Q: What is the target?

A: The fumarate and nitrate reduction regulatory protein of Gammaproteobacteria, an oxygen-sensing transcription factor. The site is a patch of strands and adjoining loops.

Q: Here is the target sequence, possibly a single domain: MLSIARIAVSASFCIPFTLNEHELDQLDNIIERKKPIQKGQTLFKAGDELKSLYAIRSGTIKSYTITEQGDEQITGFHLAGDLVGFDAIGSGHHPSFAQALETSMVCEIPFETLDDLSGKMPNLRQQMMRFNER

And the starting 69-residue minibinder: SYSPEFEPALKVAVKAIPTGNTKPLKYFKEFPKNVLKDVYEYLEKNKDKYKNKKALEEAKKVLKELISQ

How do they meet?

A: Binder helix 1 runs along target Gln73 to Phe77 and reaches Asp82, while helix 2 meets target Phe77, Leu79, Leu101 and Glu102. All structures and binding changes here are computational predictions, not observations. Each design is compared with the reference, the best so far.

Q: Binder Glu5, in helix 1, touches target Gln73 and hydrogen-bonds to the Ile74 backbone; Lys23, in helix 2, pairs with target Glu102. Should I expect Glu5Phe/Lys23Pro to leave binding intact, or change it?

A: Change it, much for the worse, the prediction says. No reliable pose emerges, so the start remains the reference. Phenylalanine's side chain cannot hydrogen-bond, and proline removes a charge and may distort the helix; either could be responsible.

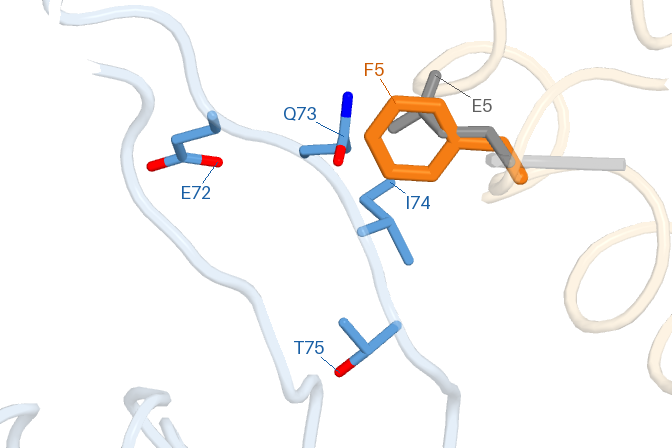
Glu5Phe near target Gln73 and Ile74, with the old side chain gray, the new one orange and target residues blue. These views use one predicted model apiece and draw its polar contacts as dashes; only those that persist from model to model count as bonds in the text.

Q: Binder Pro8 rests on target Ile74 and Thr75, Glu30 on Phe77, and Lys11 has no steady partner. If we swap in Glu5Arg/Pro8Ile/Lys11Phe/Glu30Lys, does the binder hold on differently?

A: Yes, it is predicted to lose much of its hold, and its placement is uncertain. Reversing charges while enlarging position 8 may disturb both helices' fit.

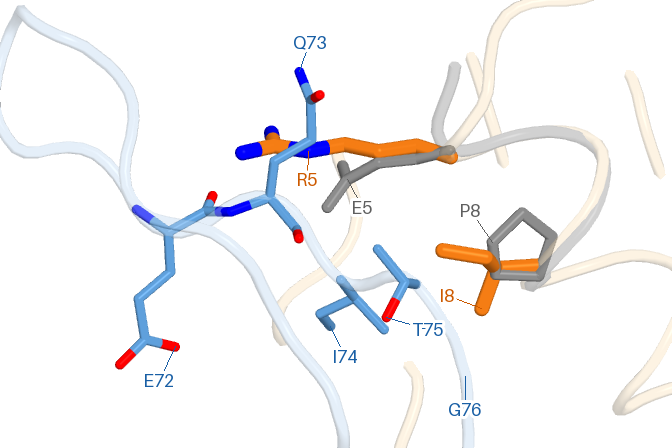
Pro8Ile and Glu5Arg beside target Glu72 to Gly76.

Q: I'm thinking about Tyr2Arg/Glu5Gln/Lys11Tyr/Pro18Ala. Of these binder residues, only Glu5 steadily touches the target. Worth it?

A: Probably, yes. A large gain is predicted, and this becomes the reference. Gln5 keeps the backbone hydrogen bond, while Tyr11 lies against target Phe77 and Leu79 and hydrogen-bonds to Asp82. Binder Lys15 loses its salt bridge to Asp82, but Tyr27 gains a hydrogen bond to target Glu102, and Glu30 a salt bridge to Lys62. Arg2 and Ala18 make no lasting contact. Tyr11 plausibly contributes, though no substitution is isolated.

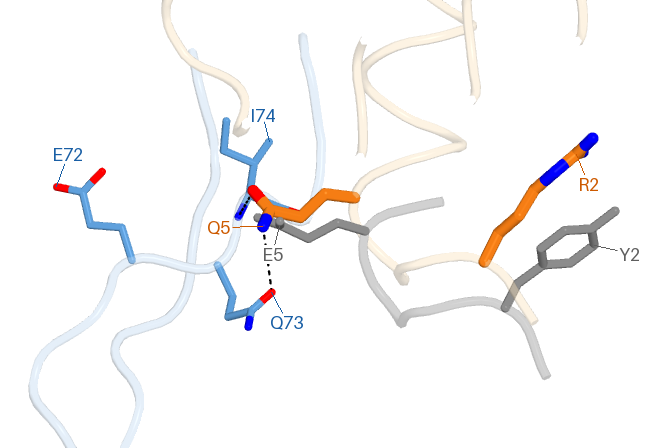
Glu5Gln and Tyr2Arg, shown with target Glu72, Gln73 and Ile74.

Q: In helix 1, Pro8 now covers target Ile74 to Gly76, and Lys15 touches Leu79. Your verdict on Pro8Glu/Lys15Glu: help, hindrance or neither?

A: A major hindrance in the model, with no dependable pose. Glu8 would press a charge against the strand, and Glu15 might repel target Asp82.

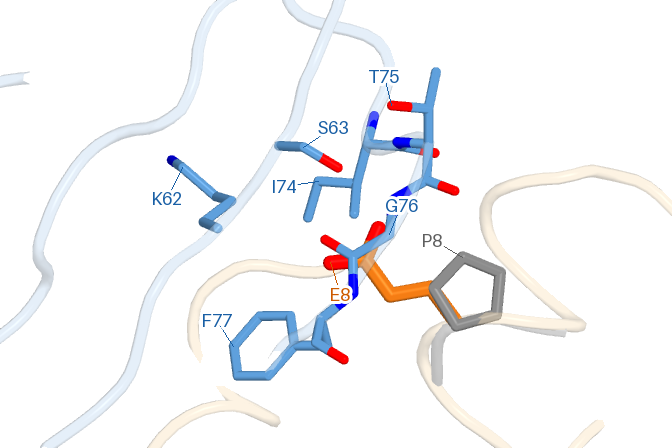
Pro8Glu beside target Ile74, Thr75 and Gly76.

Q: Binder Gln5 contacts target Gln73 and Ile74, and Lys15 still meets Leu79. Should I expect Gln5Glu/Lys15Phe to change binding?

A: Yes, for the better, as predicted, making this the reference. Glu5 retains glutamine's contacts, and Phe15 sits on Leu79. An aromatic ring may suit that leucine, but the contacts are unchanged and don't explain the gain.

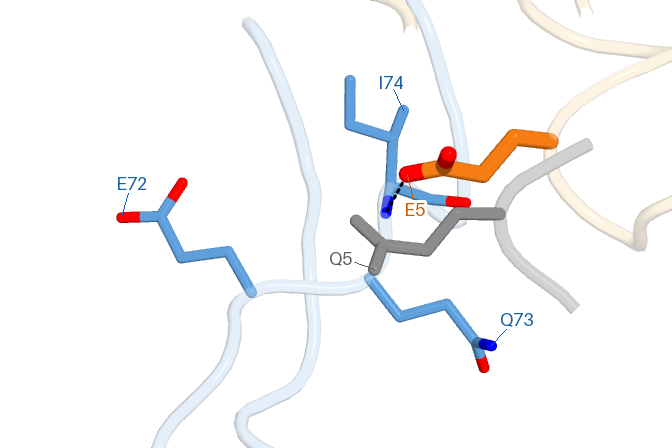
Gln5Glu beside target Glu72, Gln73 and Ile74.

Q: With Glu5 bonded to the target backbone and Phe15 on Leu79, does swapping in Glu5Asp/Phe15Trp alter the hold?

A: Yes, the predicted hold is far poorer, with no clear bound arrangement. Aspartate may be too short to reach the backbone, or tryptophan too bulky.

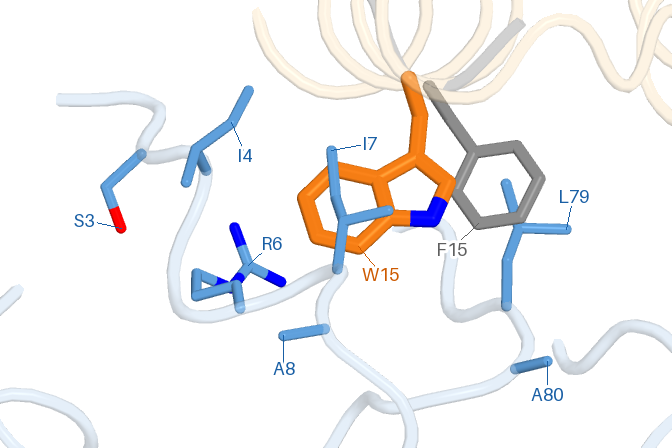
Phe15Trp near target Ile7, Leu79 and Ala80.

Q: What about Tyr11Phe/Phe15Gly? Binder Tyr11 touches target Phe77 and Leu79 and hydrogen-bonds to Asp82; Phe15 covers Leu79. Worth it?

A: Probably not; binding is predicted to fall sharply, and the pose is unresolved. Phe11 lacks the hydroxyl that engages Asp82, while glycine gives up packing and may loosen helix 1.

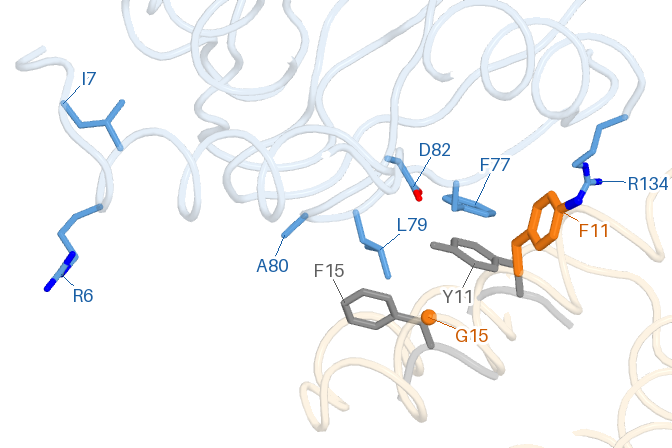
Tyr11Phe and Phe15Gly near target Phe77, Leu79 and Asp82.

Q: Val12, in helix 1, leans on target Phe77, and Phe15 on Leu79. Is Val12Gly/Phe15Lys a help, a hindrance or neither?

A: A predicted help, and the new reference. Gly12 only grazes the target. Lys15 touches Leu79, hydrogen-bonds to the Ala80 backbone and forms a salt bridge with Asp82. Binder Phe28 now reaches Phe77, although Tyr11 leaves Phe77 and Leu79, and Glu30 leaves Phe77 and nears the like-charged target Glu72. Lysine lacked these polar contacts in the previous reference but one, so removing valine may let the helix settle differently.

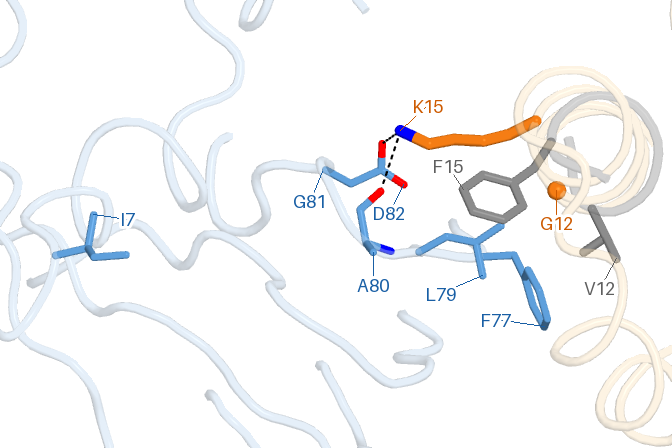
Phe15Lys and Val12Gly near target Phe77, Leu79, Ala80 and Asp82.

Q: Tyr27, in helix 2, touches target Thr60, Phe77 and Leu101 and hydrogen-bonds to Glu102. Phe31, in the following loop, covers Ile74 and Phe77. Should I expect Tyr27Trp/Phe31Tyr to leave binding intact?

A: No, the model has it changing greatly for the worse. Both new rings keep their hydrophobic partners, but Trp27 hydrogen-bonds to Thr60 instead of Glu102. The pose shifts, pulling binder Glu5 and Pro8 out of their packing against Ile74. The larger rings may displace helix 1.

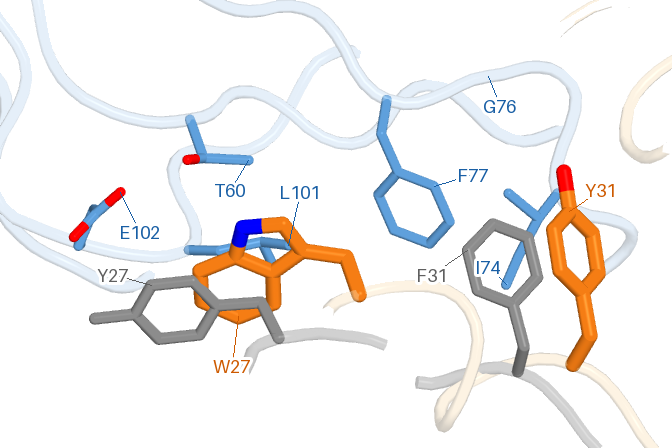
Tyr27Trp and Phe31Tyr among target Thr60, Ile74, Phe77 and Glu102.

Q: Binder loop residue Pro4 brushes target Gln73, Glu5 binds the strand, Tyr11 engages Asp82, and Pro24 in helix 2 meets Leu79. Does Pro4Ser/Glu5Arg/Tyr11Lys/Pro24His hold on any differently?

A: Yes, it is expected to hold far less well, and no trustworthy pose appears. Several contacts are at stake together, so the cause is unclear.

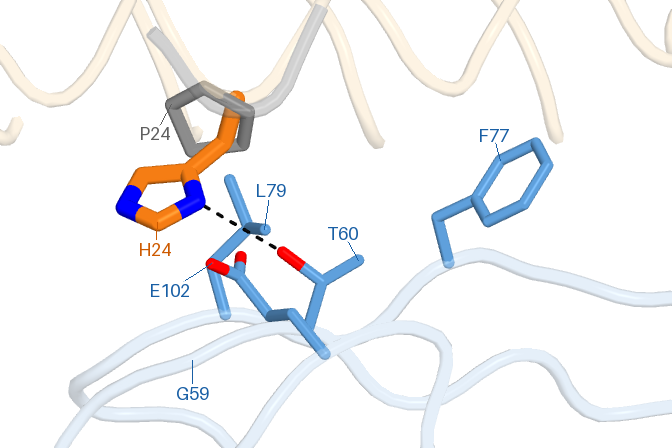
Pro24His near target Thr60, Leu79 and Glu102.

Q: I'm considering Pro24Gly/Phe28Tyr/Glu30Ser/Phe31Arg. Pro24 touches target Leu79, both phenylalanines meet Phe77, and Glu30 pairs with Lys62. Worth it?

A: Probably not; a steep drop is predicted, without a settled pose. Serine cannot keep the salt bridge, and arginine brings charge to a hydrophobic patch, both plausible costs.

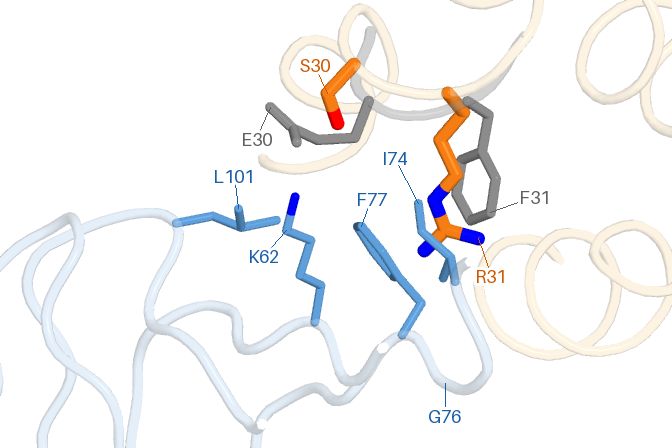
Phe31Arg and Glu30Ser near target Lys62, Ile74 and Phe77.

Q: Your verdict on Glu5Gly/Lys15Arg/Tyr27Trp/Phe31Thr? Binder Glu5 and Lys15 bond to the target backbone, while Tyr27 and Phe31 lie against Phe77.

A: A severe hindrance, by prediction, leaving the binder's position in doubt. Glycine and threonine strip away contact surface, which arginine and tryptophan presumably cannot replace.

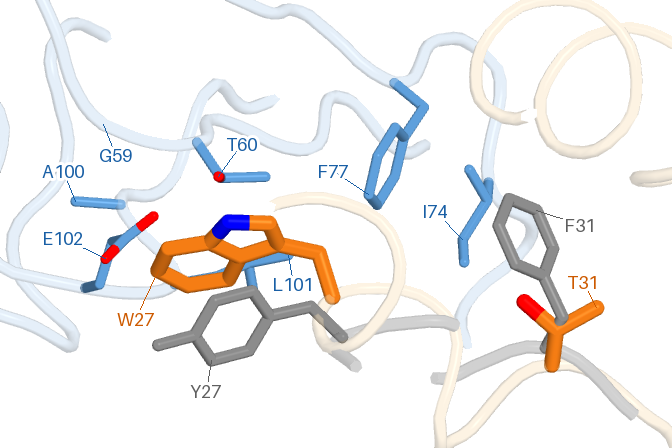
Tyr27Trp and Phe31Thr near target Ile74, Phe77 and Leu101.

Q: Binder Glu5 and Phe31 both contact target Ile74. Should I expect Glu5Asp/Phe31Thr to preserve binding or change it?

A: Change it, with a large predicted loss and no convincing pose. Both replacements are shorter, so Ile74 may be left exposed.

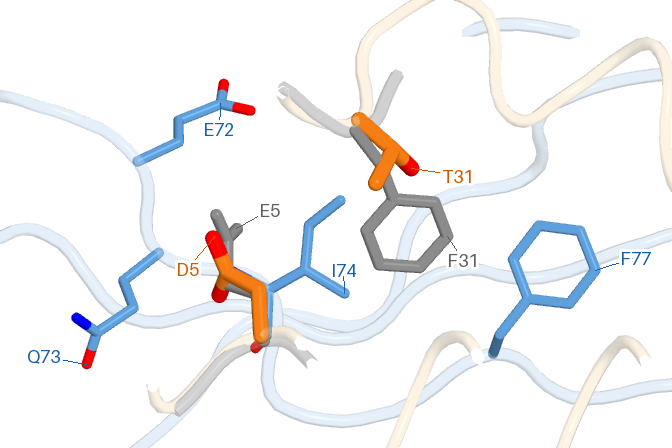
Glu5Asp and Phe31Thr near target Gln73, Ile74 and Phe77.

Q: Glu5 hydrogen-bonds to target Ile74, and Tyr27 to Glu102. If we swap in Glu5Asn/Tyr27Gln, does the grip differ?

A: Yes, the modelled grip is far weaker, and the placement unreliable. Both amides can hydrogen-bond, but asparagine may lack the reach, and glutamine has no ring to lay against Phe77 and Leu101.

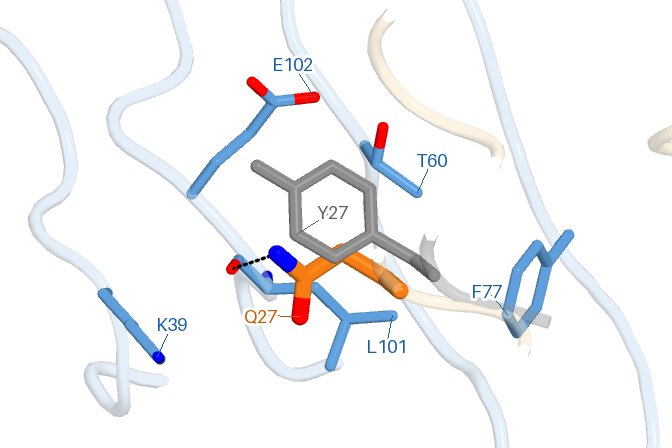
Tyr27Gln among target Thr60, Phe77, Leu101 and Glu102.

Q: Is Lys15Asn/Pro24Ser worth it? Binder Lys15 engages target Leu79, Ala80 and Asp82, and Pro24 touches Leu79.

A: Probably not; binding is predicted to fall a long way. Ser24 still meets Leu79, but Asn15 only skims target Asp82 and Arg134. Tyr11 loses its hydrogen bond, and Pro8 slips off Ile74 and Gly76. Losing lysine's length and charge may unseat helix 1.

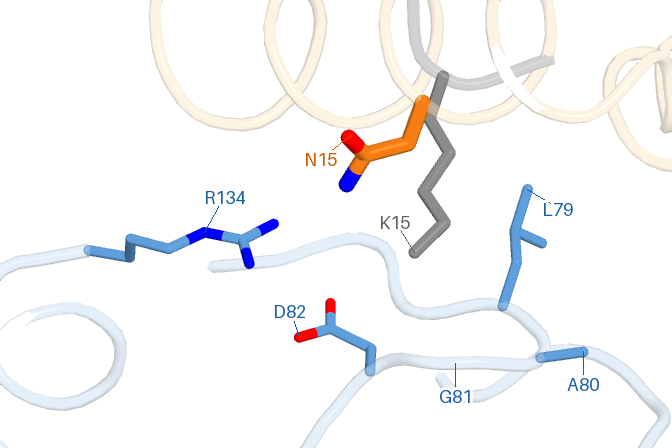
Lys15Asn near target Leu79, Ala80, Asp82 and Arg134.

Q: Binder Glu5 and Pro8 line the target's Ile74 strand, Tyr11 meets Asp82, and Phe28 meets Phe77. Would Glu5Met/Pro8Lys/Tyr11Trp/Phe28His help, hinder or do neither?

A: Hinder, heavily, according to the prediction, which finds no firm pose. Lysine may crowd the strand, and the other substitutions alter polar bonds or ring packing; their effects can't be separated.

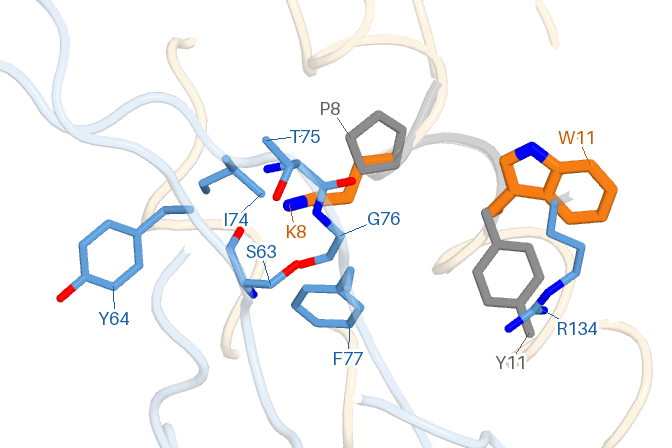
Tyr11Trp and Pro8Lys near target Ile74 to Phe77.

Q: Binder Pro8 covers target Ile74 to Gly76, Gly12 grazes Phe77, Lys15 pairs with Asp82, and Pro24 touches Leu79. Should I expect Pro8Val/Gly12Ala/Lys15Met/Pro24Met to change binding?

A: Yes, and the predicted change is much for the worse. Val8 trades Ile74 for Phe77, Ala12 contacts Phe77, and Met24 stays on Leu79. Met15 finds no steady partner, and Tyr11 also leaves Asp82. The hydrophobic contacts apparently cannot offset those lost polar bonds.

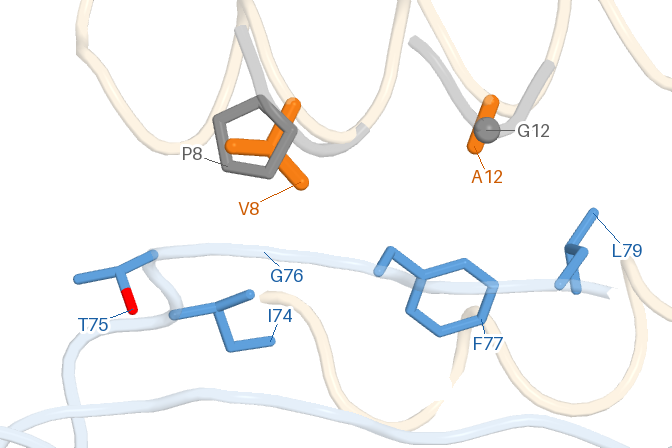
Pro8Val and Gly12Ala along target Ile74 to Phe77.

Q: Binder Glu5 sits on target Gln73 and Ile74, and Phe28 on Phe77. With Glu5Arg/Phe28Leu swapped in, is the hold any different?

A: Yes, much of it is predicted to go, and no credible pose remains. Arginine cannot accept a backbone hydrogen bond as glutamate can, and leucine may fit Phe77 less well.

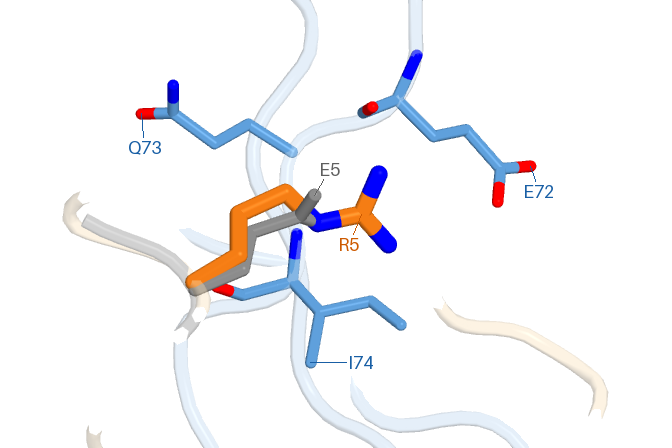
Glu5Arg beside target Glu72, Gln73 and Ile74.

Q: Which design is best overall?

A: The Val12Gly/Phe15Lys design, predicted to bind far better than the start, with a confidently modelled interface. Its net substitutions are Tyr2Arg/Lys11Tyr/Val12Gly/Pro18Ala.

Its sequence is: SRSPEFEPALYGAVKAIATGNTKPLKYFKEFPKNVLKDVYEYLEKNKDKYKNKKALEEAKKVLKELISQ

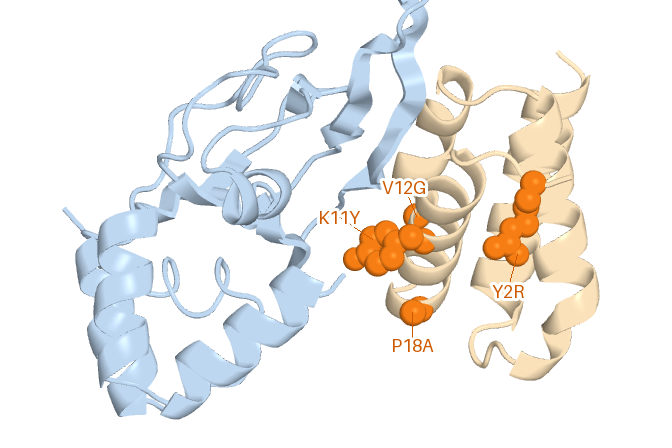
The final complex, target pale blue and binder pale orange, with side chains that differ from the start as orange spheres.

Q: What does this target want from a binder?

A: The predictions favor hydrophobic packing around target Ile74, Phe77 and Leu79, flanked by polar bonds. On binder helix 1, that means glutamate or glutamine at 5 for the Ile74 backbone, compact proline at 8, and tyrosine at 11 for Asp82. Lysine at 15 reaches Ala80 and Asp82 when paired with glycine at 12; phenylalanine also serves at 15 alongside valine.

On helix 2 and the following loop, they favor Pro24 against target Leu79, Tyr27 reaching Glu102, Glu30 opposite Lys62, and phenylalanines at 28 and 31 against Phe77.

They disfavor shortening position 5 or making it positive, charging position 8, enlarging or removing the rings at 27 and 31, and abandoning target Asp82. Since the substitutions always come in groups, each single-position preference remains an inference.